# Designing a minibinder for a Nocardioides cyclodehydratase domain protein

The target is a bacteriocin biosynthesis cyclodehydratase domain-containing protein from Nocardioides, possibly just one domain of it. Its site combines charged helices with a loop and short helix bearing aromatic and aliphatic side chains.

Target sequence: MSTRYRIRPGYVAVRRDETRLQIGIDPPRRAIVQDGVEVRRLLTDLAAGQAVEPDHLPGRHAMQQLGNAGLLMEADGGEPPPRVGFDGPPALLSAARALIGPAPATSGAPDIVVLLSDGPLDRERADEMVREGRAHLVVESGPDTWTVGPLVVPGVTACLRCLDATLAEEDERRAVVVSQLVGNEVPSDALLQSLALSWAVRDARTYLAGRTPASWSASVILTRDDAPTVRPWLRHPYCGCAWDLIASAGTATGEPA

Starting binder, 91 residues: SEEERELKKIEKMTPEELLNLVKKDKELKRLFWDIIGKAPFGPNGERLSIEEFKKVTLREIKKSKLSKVQELVMRRLFKAFEKKLKEYEKR

Predicted complex (target, then binder):
């Protein structure tokens, strides 16, 4: 019945010197512990995910040092990984699968859907997610860029139509151009594609872990040669997804009730 | 009639109360999004003027064969939305 612990995946203990062992190389994920029979047994048990809280002082000290370095995890957390769904052309689905390994085969509806698109996303695909109240992450390829985002939580973040409305203020004909490009074949740079898909999976997982990803109500723009840029978006009054905000008063500005 | 009583209740509701009805009813939520909520864009993605958006919306309401209650809800919400769009465009 005791909580079981494991060492953070990818970390192993090595000899630092005649009296000490080391886990990790550089701070912050580095622990230096006293060597000894009890500590070596503990580290073996941690590597197997079988360690329990030690009842001896050397082990308790080592556990504290590991915990302080973020190297200690509960082995029996038991929670299934959050489910990320994918929707898109078969080639992009295959590429995403190759990056993340086998998907969970069964279990109910996904907690977030990554909408993959060659070129501009057909807006109806995002509209379906909004109708269902389902979190989704838009991923679009372009000739020179890939865009990861927005990650949309309906009723909370900007949706793709909010982006369209905002961008129409800059170019009122933009949406007409975009609609004509839906379904147009876009040449793929394999390296940039891999970067964008990896970014998308990471952001979806970050969201499901309860943290704020870079694409939260924002577009992450990836190019071959430059650092990524991030453009945040606000919900737009022209979009019906913001209607509840307007009717509720005050929340459009971010002010407290 | 029962329909007449419901219509009288709807006529007295604020836009916020009407949106709460929409949130509780899957069909009203779908109708709201499809008819009003997708922002004022035409079938080719062109941004519509408020006048063009009104024409398209009224056509969609008629085409959708809504019940009298559904139609009143949609017309009332559209009127409130149109007012907000006009206020936004004056900025």
């Amino acid at each position: 019945m005791s909580t079981r612990y494991r060492i953070r995946p990818g970390y192993v203990a090595v000899r630092r010197d005649e009296t000490r062992l080391q886990i990790g190389i550089d701070p912050p994920r580095r622990a230096i512990v006293q060597d000894g029979v009890e500590v070596r047994r503990l580290l073996t048990d941690l590597a197997a995910g079988q360690a329990v809280e030690p009842d001896h002082l050397p082990g308790r000290h080592a556990m504290q040092q590991l915990g302080n370095a973020g190297l200690l995890m509960e082995a029996d957390g038991g929670e299934p990984p959050p489910r990320v769904g994918f929707d898109g052309p078969p080639a992009l689905l295959s590429a995403a699968r190759a990056l993340i390994g086998p998907a969970p085969a069964t279990s109910g509806a996904p907690d977030i859907v990554v909408l993959l698109s060659d070129g501009p996303l057909d807006r109806e695909r995002a509209d379906e997610m909004v109708r269902e109240g389902r979190a989704h992450l838009v991923v679009e390829s372009g000739p020179d860029t890939w865009t990861v985002g927005p990650l949309v939580v309906p009723g909370v973040t900007a949706c793709l139509r909010c982006l369209d409305a905002t961008l129409a203020e800059e170019d009122e004909r933009r949406a007409v151009v975009v609609s004509q490009l839906v379904g147009n074949e876009v040449p793929s740079d394999a390296l940039l594609q891999s970067l964008a898909l990896s970014w998308a999976v990471r952001d979806a997982r970050t969201y499901l872990a309860g943290r704020t990803p870079a694409s939260w109500s924002a577009s992450v723009i990836l190019t071959r040669d430059d650092a990524p840029t991030v453009r945040p978006w606000l919900r737009h009054p022209y979009c019906g997804c913001a209607w509840d905000l307007i009717a509720s008063a005050g929340t459009a500005t971010g002010e407290p009730a | 009639s029962e329909e007449e009583r419901e219509l009288k209740k709807i006529e007295k509701m604020t836009p916020e109360e009407l949106l709460n009805l929409v949130k509780k009813d899957k069909e009203l939520k779908r109708l709201f999004w499809d008819i009003i909520g997708k922002a004022p864009f035409g079938p080719n993605g062109e941004r519509l003027s408020i006048e063009e958006f009104k024409k398209v919306t009224l056509r969609e309401i008629k085409k959708s064969k809504l019940s009298k209650v559904q139609e009143l809800v949609m017309r009332r919400l559209f009127k409130a939305f149109e007012k907000k769009l006009k206020e936004y465009e004056k900025r």

Every structure and outcome here is a computational prediction, untested by experiment.

## Mutant 1

Does changing binder Gly45 to Trp, Leu77 to Tyr and Leu85 to Phe favour binding or disfavour it?

Result: Disfavours it, by prediction. Gly45 and Leu77 only graze the target, while Leu85 rests on target Tyr238. The larger rings may crowd the interface, but the mutant has no reliable pose to show this.

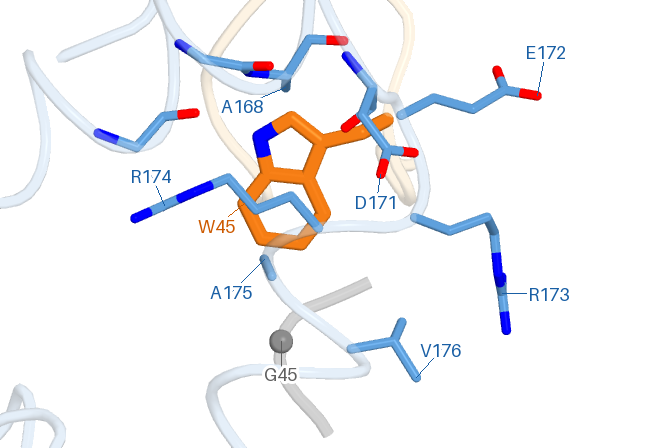
Binder Gly45 to Trp, overlaid on the earlier pose near target Ala175 and Val176, with old in gray, new in orange and target in blue. These views use one predicted model apiece and draw its polar contacts as dashes; the text goes by what most predictions agree on, which may be fewer bonds.

## Mutant 2

Should changing binder Pro40 to Leu, Phe81 to Tyr and Leu85 to Tyr be avoided?

Result: Yes, predicted binding drops. All three original residues touch target Tyr238, and Phe81 also meets target Trp243. The new contacts are uncertain, but extra bulk and hydroxyls may disturb this nonpolar cluster.

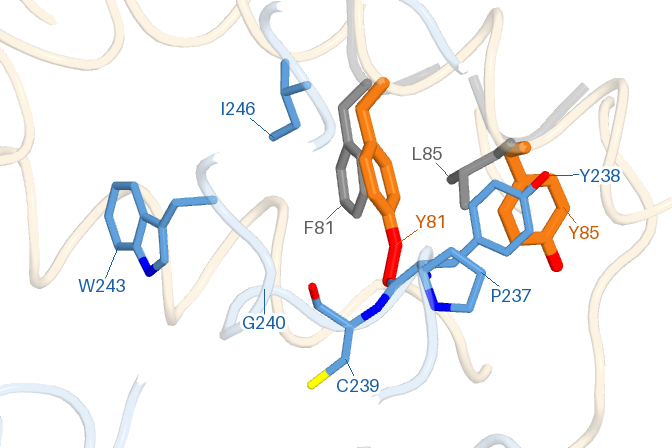
Binder Phe81 to Tyr and Leu85 to Tyr, beside target Tyr238 and Trp243.

## Mutant 3

Does changing binder Ala39 to Leu, Lys84 to Tyr and Tyr88 to Ala raise binding?

Result: It doesn't; it lowers predicted binding and leaves the pose unresolved. Ala39 scarcely reaches the target, Lys84 touches target Ile246, and Tyr88 hydrogen-bonds to target Glu169 and His236. Alanine cannot make those bonds, a plausible cost.

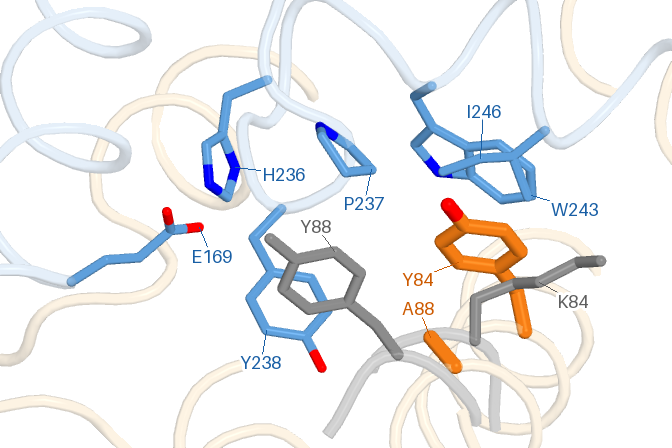
Binder Lys84 to Tyr and Tyr88 to Ala, near target Glu169, His236 and Ile246.

## Mutant 4

Does changing binder Asp25 to Asn favour binding or disfavour it?

Result: Neither, the prediction suggests. This loop position has no lasting target contact, whether charged or neutral. The change is not kept.

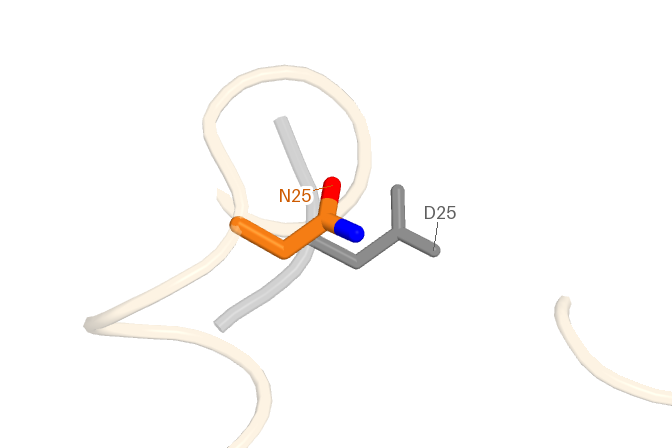
Binder Asp25 to Asn, with no target residue close enough to draw.

## Mutant 5

Should changing binder Asn44 to Phe, Leu77 to Lys and Glu89 to Ile be avoided?

Result: Yes, computed binding drops, and no dependable pose emerges. Asn44 makes a backbone hydrogen bond to target Ser179, Leu77 brushes target Trp243, and Glu89 hydrogen-bonds to target Tyr238. Isoleucine's side chain cannot accept that last bond, which may contribute.

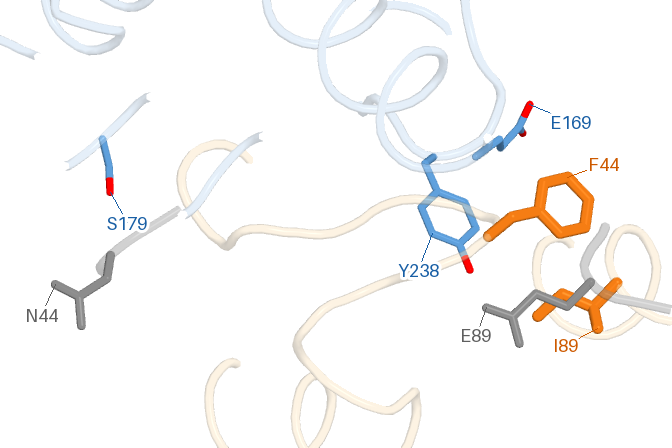
Binder Asn44 to Phe and Glu89 to Ile, overlaid on the earlier pose near target Ser179 and Tyr238.

## Mutant 6

Does changing binder Leu85 to Pro, Tyr88 to His and Glu89 to Gly raise binding?

Result: It doesn't; modelled binding falls. The original residues all meet target Tyr238 from the binder's fifth helix. Proline and glycine tend to destabilise helices, which could explain why the mutant cannot be placed reliably.

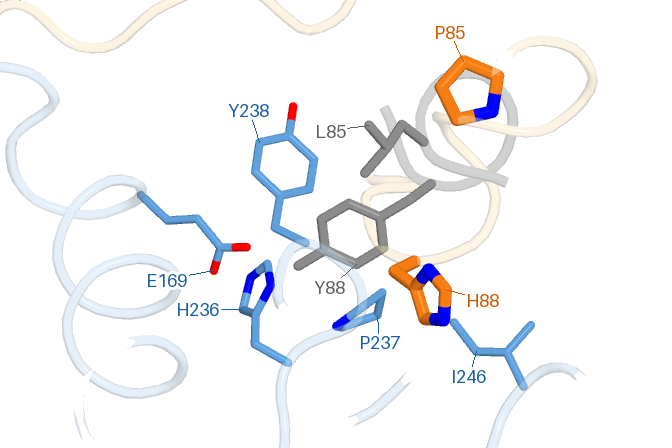
Binder Tyr88 to His and Leu85 to Pro, overlaid on the earlier pose near target His236 and Tyr238.

## Mutant 7

Does changing binder Leu19 to Tyr, Pro40 to Phe and Lys84 to Arg favour binding or disfavour it?

Result: Neither, it seems from the prediction. The three positions keep their respective partners, target Trp243, Tyr238 and Ile246, and Tyr19 also reaches target Asp244. The starting binder remains the best design so far.

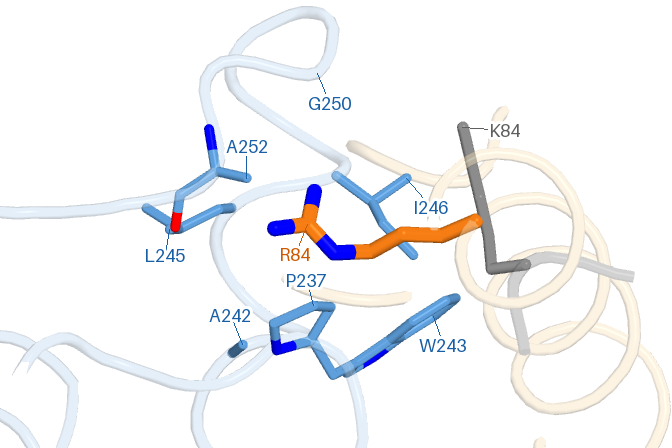
Binder Lys84 to Arg, near target Pro237, Leu245 and Ile246.

## Mutant 8

Should changing binder Glu16 to Met, Gly45 to Met and Phe81 to Leu be avoided?

Result: Yes, binding is expected to drop. Glu16 and Gly45 are peripheral, whereas Phe81 lies against target Tyr238 and Trp243. Leucine may fill that space less well, though the mutant's placement is uncertain.

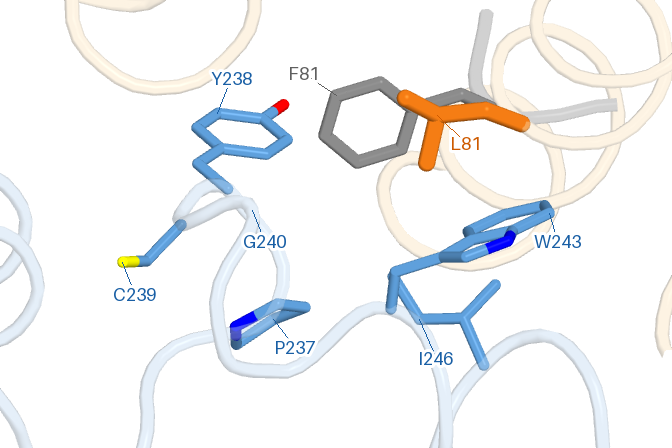
Binder Phe81 to Leu, beside target Tyr238 and Trp243.

## Mutant 9

Does changing binder Trp33 to Phe, Arg47 to His and Phe81 to Leu raise binding?

Result: It doesn't; it lowers computed binding, with no clear pose. Trp33, on the third helix, spans target Asp127, Val130, Arg131 and Cys239 through Cys241. Arg47 hydrogen-bonds to target Tyr238, which Phe81 also touches. The smaller replacements probably cover less of these surfaces.

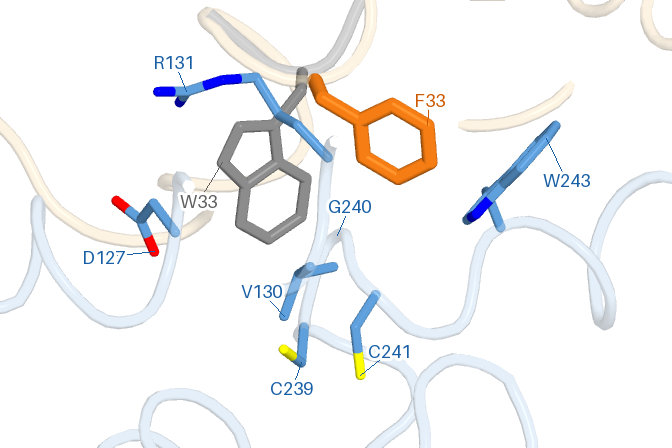
Binder Trp33 to Phe, near target Asp127, Val130, Arg131 and Cys241.

## Mutant 10

Does changing binder Leu19 to Val, Lys29 to Arg and Phe32 to Tyr favour binding or disfavour it?

Result: Favours it greatly, by prediction. Val19 retains leucine's contact with target Trp243 and adds target Ile246 and Ala247. Where Lys29 only skims target Arg131, Arg29 hydrogen-bonds to its backbone. Tyr32 keeps a ring against Trp243 and gains a hydrogen bond to the backbone of target Gly240.

Arginine's reach and tyrosine's hydroxyl seem to suit these backbone groups, although no single change can be credited. All three carry forward in the best design so far.

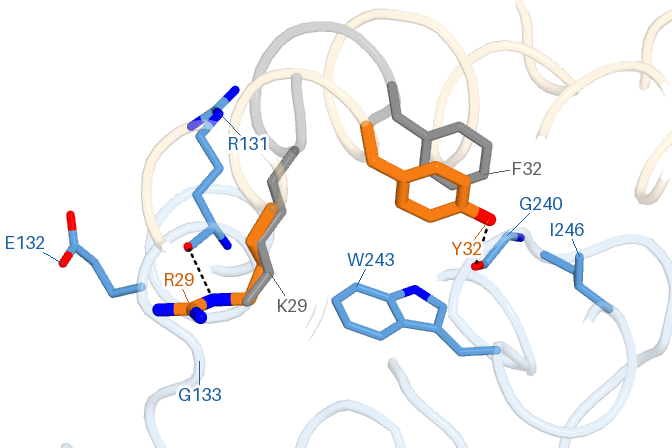
Binder Phe32 to Tyr and Lys29 to Arg, near target Arg131, Gly240 and Trp243.

## Mutant 11

Should changing binder Lys23 to Val be avoided?

Result: No, it boosts predicted binding. Both side chains meet target Trp243 from the second helix, but compact, uncharged valine may suit the ring better than flexible lysine. Binder Arg47 also gains contact with target Ala165. Val23 is kept.

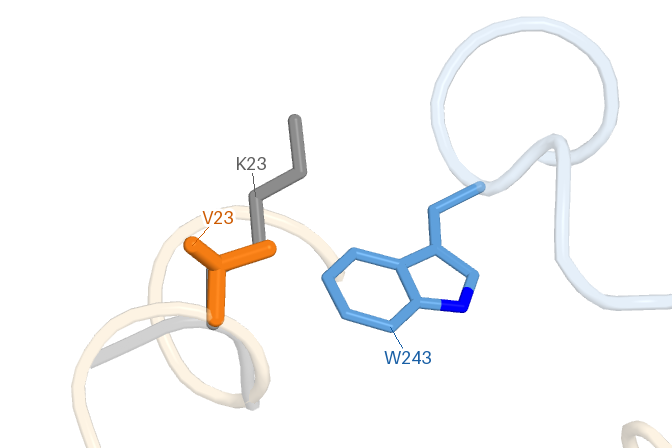
Binder Lys23 to Val, beside target Trp243.

## Mutant 12

Does changing binder Asp34 to Gln, Pro40 to Met and Lys84 to Trp raise binding?

Result: It doesn't; modelled binding falls sharply and the pose becomes doubtful. Asp34 forms a salt bridge with target Arg131, which neutral glutamine cannot replace. Pro40 touches target Tyr238, and Lys84 now lies among target Pro237, Leu245, Ile246 and Ala249, where tryptophan may fit poorly.

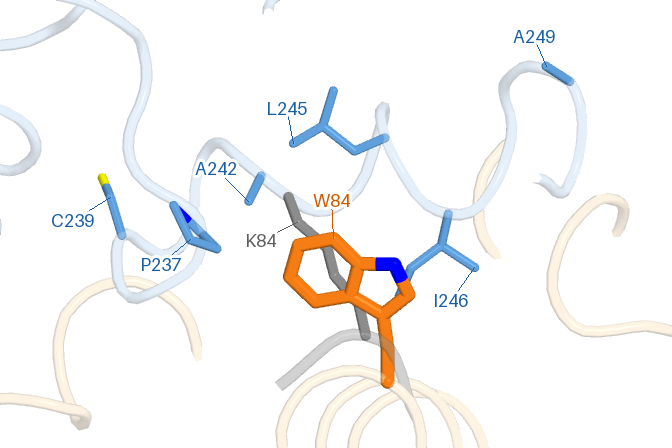
Binder Lys84 to Trp, among target Pro237, Leu245, Ile246 and Ala249.

## Mutant 13

Does changing binder Lys26 to Tyr, Arg30 to His and Tyr32 to Val favour binding or disfavour it?

Result: Strongly disfavours it, by prediction, leaving no trustworthy pose. Lys26 pairs with target Glu132, and Arg30 with target Glu128 and Glu132. Their largely neutral replacements probably forfeit these salt bridges, while valine lacks Tyr32's ring and hydroxyl.

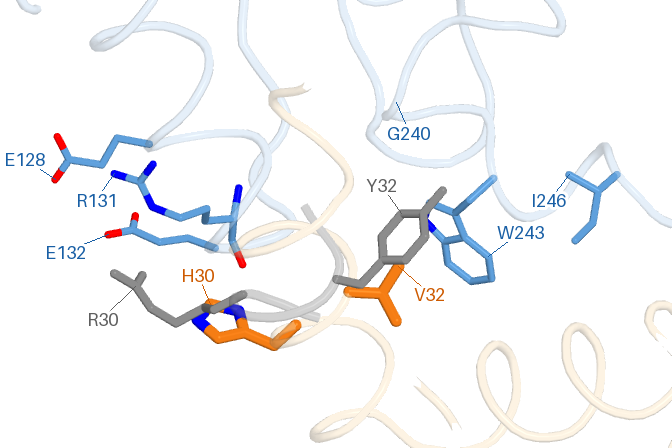
Binder Arg30 to His and Tyr32 to Val, near target Glu128, Glu132 and Gly240.

## Mutant 14

Should changing binder Tyr32 to Phe, Pro40 to Phe and Glu52 to Gln be avoided?

Result: Yes, predicted binding drops steeply. Phe32 still touches target Gly240 and Trp243 but loses the backbone hydrogen bond. Position 40 stays against target Tyr238, and position 52 has no steady contact either way. Despite some gains elsewhere, binder Arg29 loses a hydrogen bond to target Glu132, and binder Arg30 its salt bridge with target Glu128.

Since Phe40 is tolerated in mutant 7, the missing hydroxyl is the likeliest cause, though it is not tested alone.

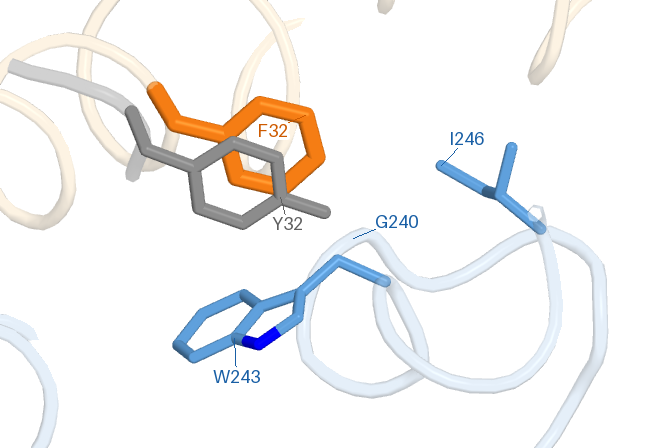
Binder Tyr32 to Phe, beside target Gly240, Trp243 and Ile246.

## Mutant 15

Does changing binder Arg30 to Lys, Tyr32 to Phe and Pro40 to Phe raise binding?

Result: It doesn't; it greatly lowers computed binding, and the new contacts cannot be established. The hydroxyl that bonds to target Gly240 is again absent. Lysine preserves Arg30's charge but may bridge the two target glutamates less well.

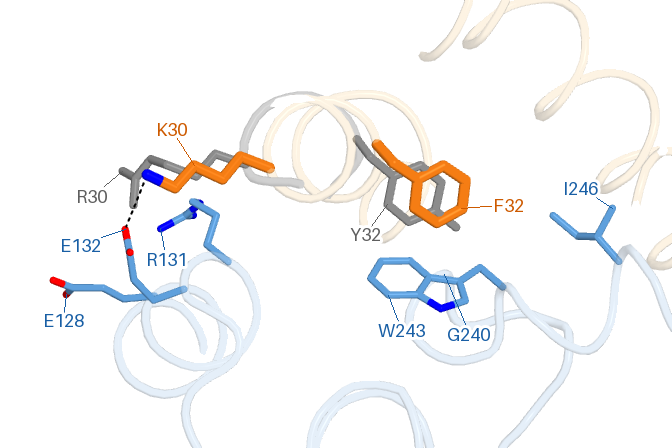
Binder Arg30 to Lys and Tyr32 to Phe, near target Glu128, Glu132 and Gly240.

## Mutant 16

Does changing binder Lys24 to Asn, Asn44 to Asp and Lys84 to Gln favour binding or disfavour it?

Result: Favours it, as modelled. Position 24 makes no steady contact before or after, and Asp44 preserves asparagine's contacts with target Val176 and Ser179. Gln84 retains most of lysine's packing and adds hydrogen bonds to the backbones of target Pro237 and Ile246. Its amide, both donor and acceptor, may explain the gain, but is not tested separately. All three changes carry forward.

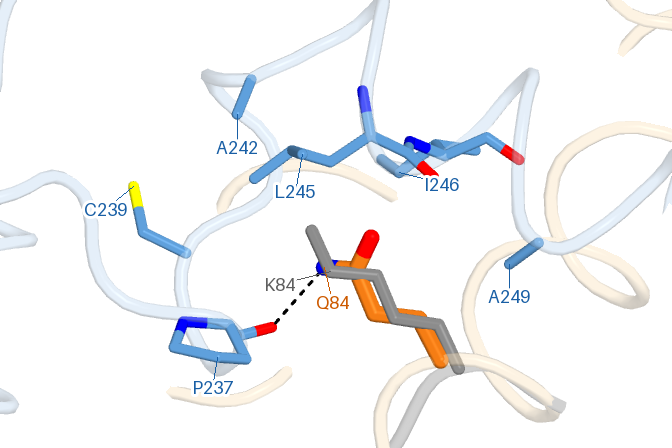
Binder Lys84 to Gln, near target Pro237, Leu245 and Ile246.

## Mutant 17

Should changing binder Pro15 to Met, Leu77 to Phe and Ala80 to Asn be avoided?

Result: Yes, expected binding drops sharply. Pro15 sits against target Ala247, Gly250 and Glu255, whereas Met15 only grazes Ala247. Asn80 loses alanine's light contacts, and Phe77 meets target Trp243 where leucine brushes target Ile246. The binder shifts, suggesting that the larger residues disturb its seating.

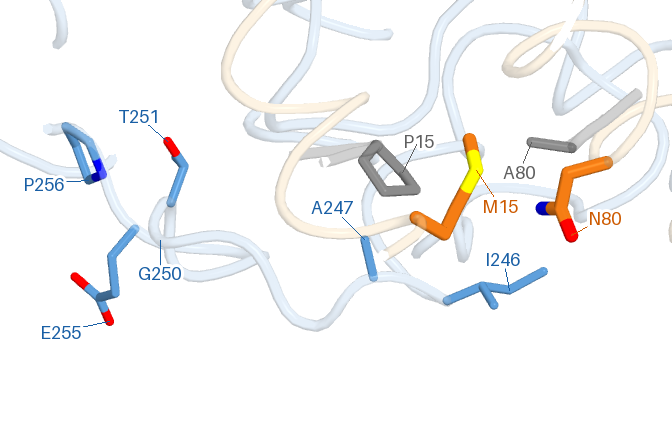
Binder Pro15 to Met and Ala80 to Asn, near target Ala247, Gly250 and Glu255.

## What this target wants

The best design overall is mutant 16, which includes the changes from mutants 10 and 11 and is predicted to bind far better than the start.

Final sequence: SEEERELKKIEKMTPEELVNLVVNDKELRRLYWDIIGKAPFGPDGERLSIEEFKKVTLREIKKSKLSKVQELVMRRLFKAFEKQLKEYEKR

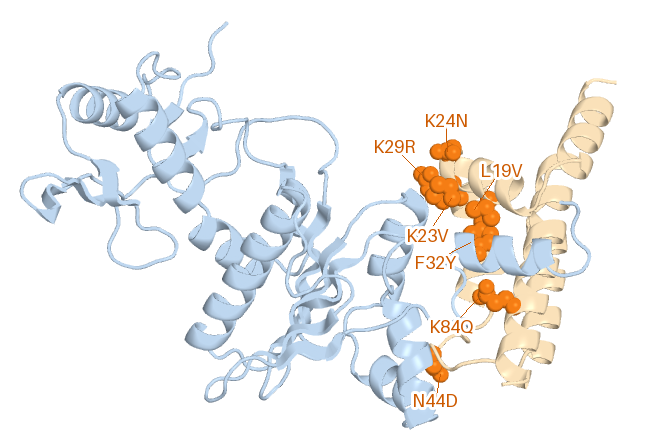
The final complex, with the target pale blue, the binder pale orange and side chains that differ from the start as orange spheres.

The predictions favour binder side chains that hydrogen-bond to the target's backbone: Tyr32 to Gly240, Arg29 to Arg131 and Glu132, and Gln84 to Pro237 and Ile246. They also favour compact nonpolar residues, Val19 and Val23, against target Trp243. Of these, only Val23 is tested alone.

The favoured interface keeps the broad ring of binder Trp33 between target helix and loop, and surrounds target Tyr238 with binder Pro40, Phe41, Phe81, Leu85, Tyr88 and Glu89. Binder Arg30 and Asp34 supply opposite charges to target Glu128 and Arg131.

On the evidence of combined changes, the predictions disfavour removing the binder's Tyr32 hydroxyl or its salt bridges, shrinking its aromatics at 33, 81 and 88, placing rings at 84 or 85, and putting proline or glycine in its fifth helix.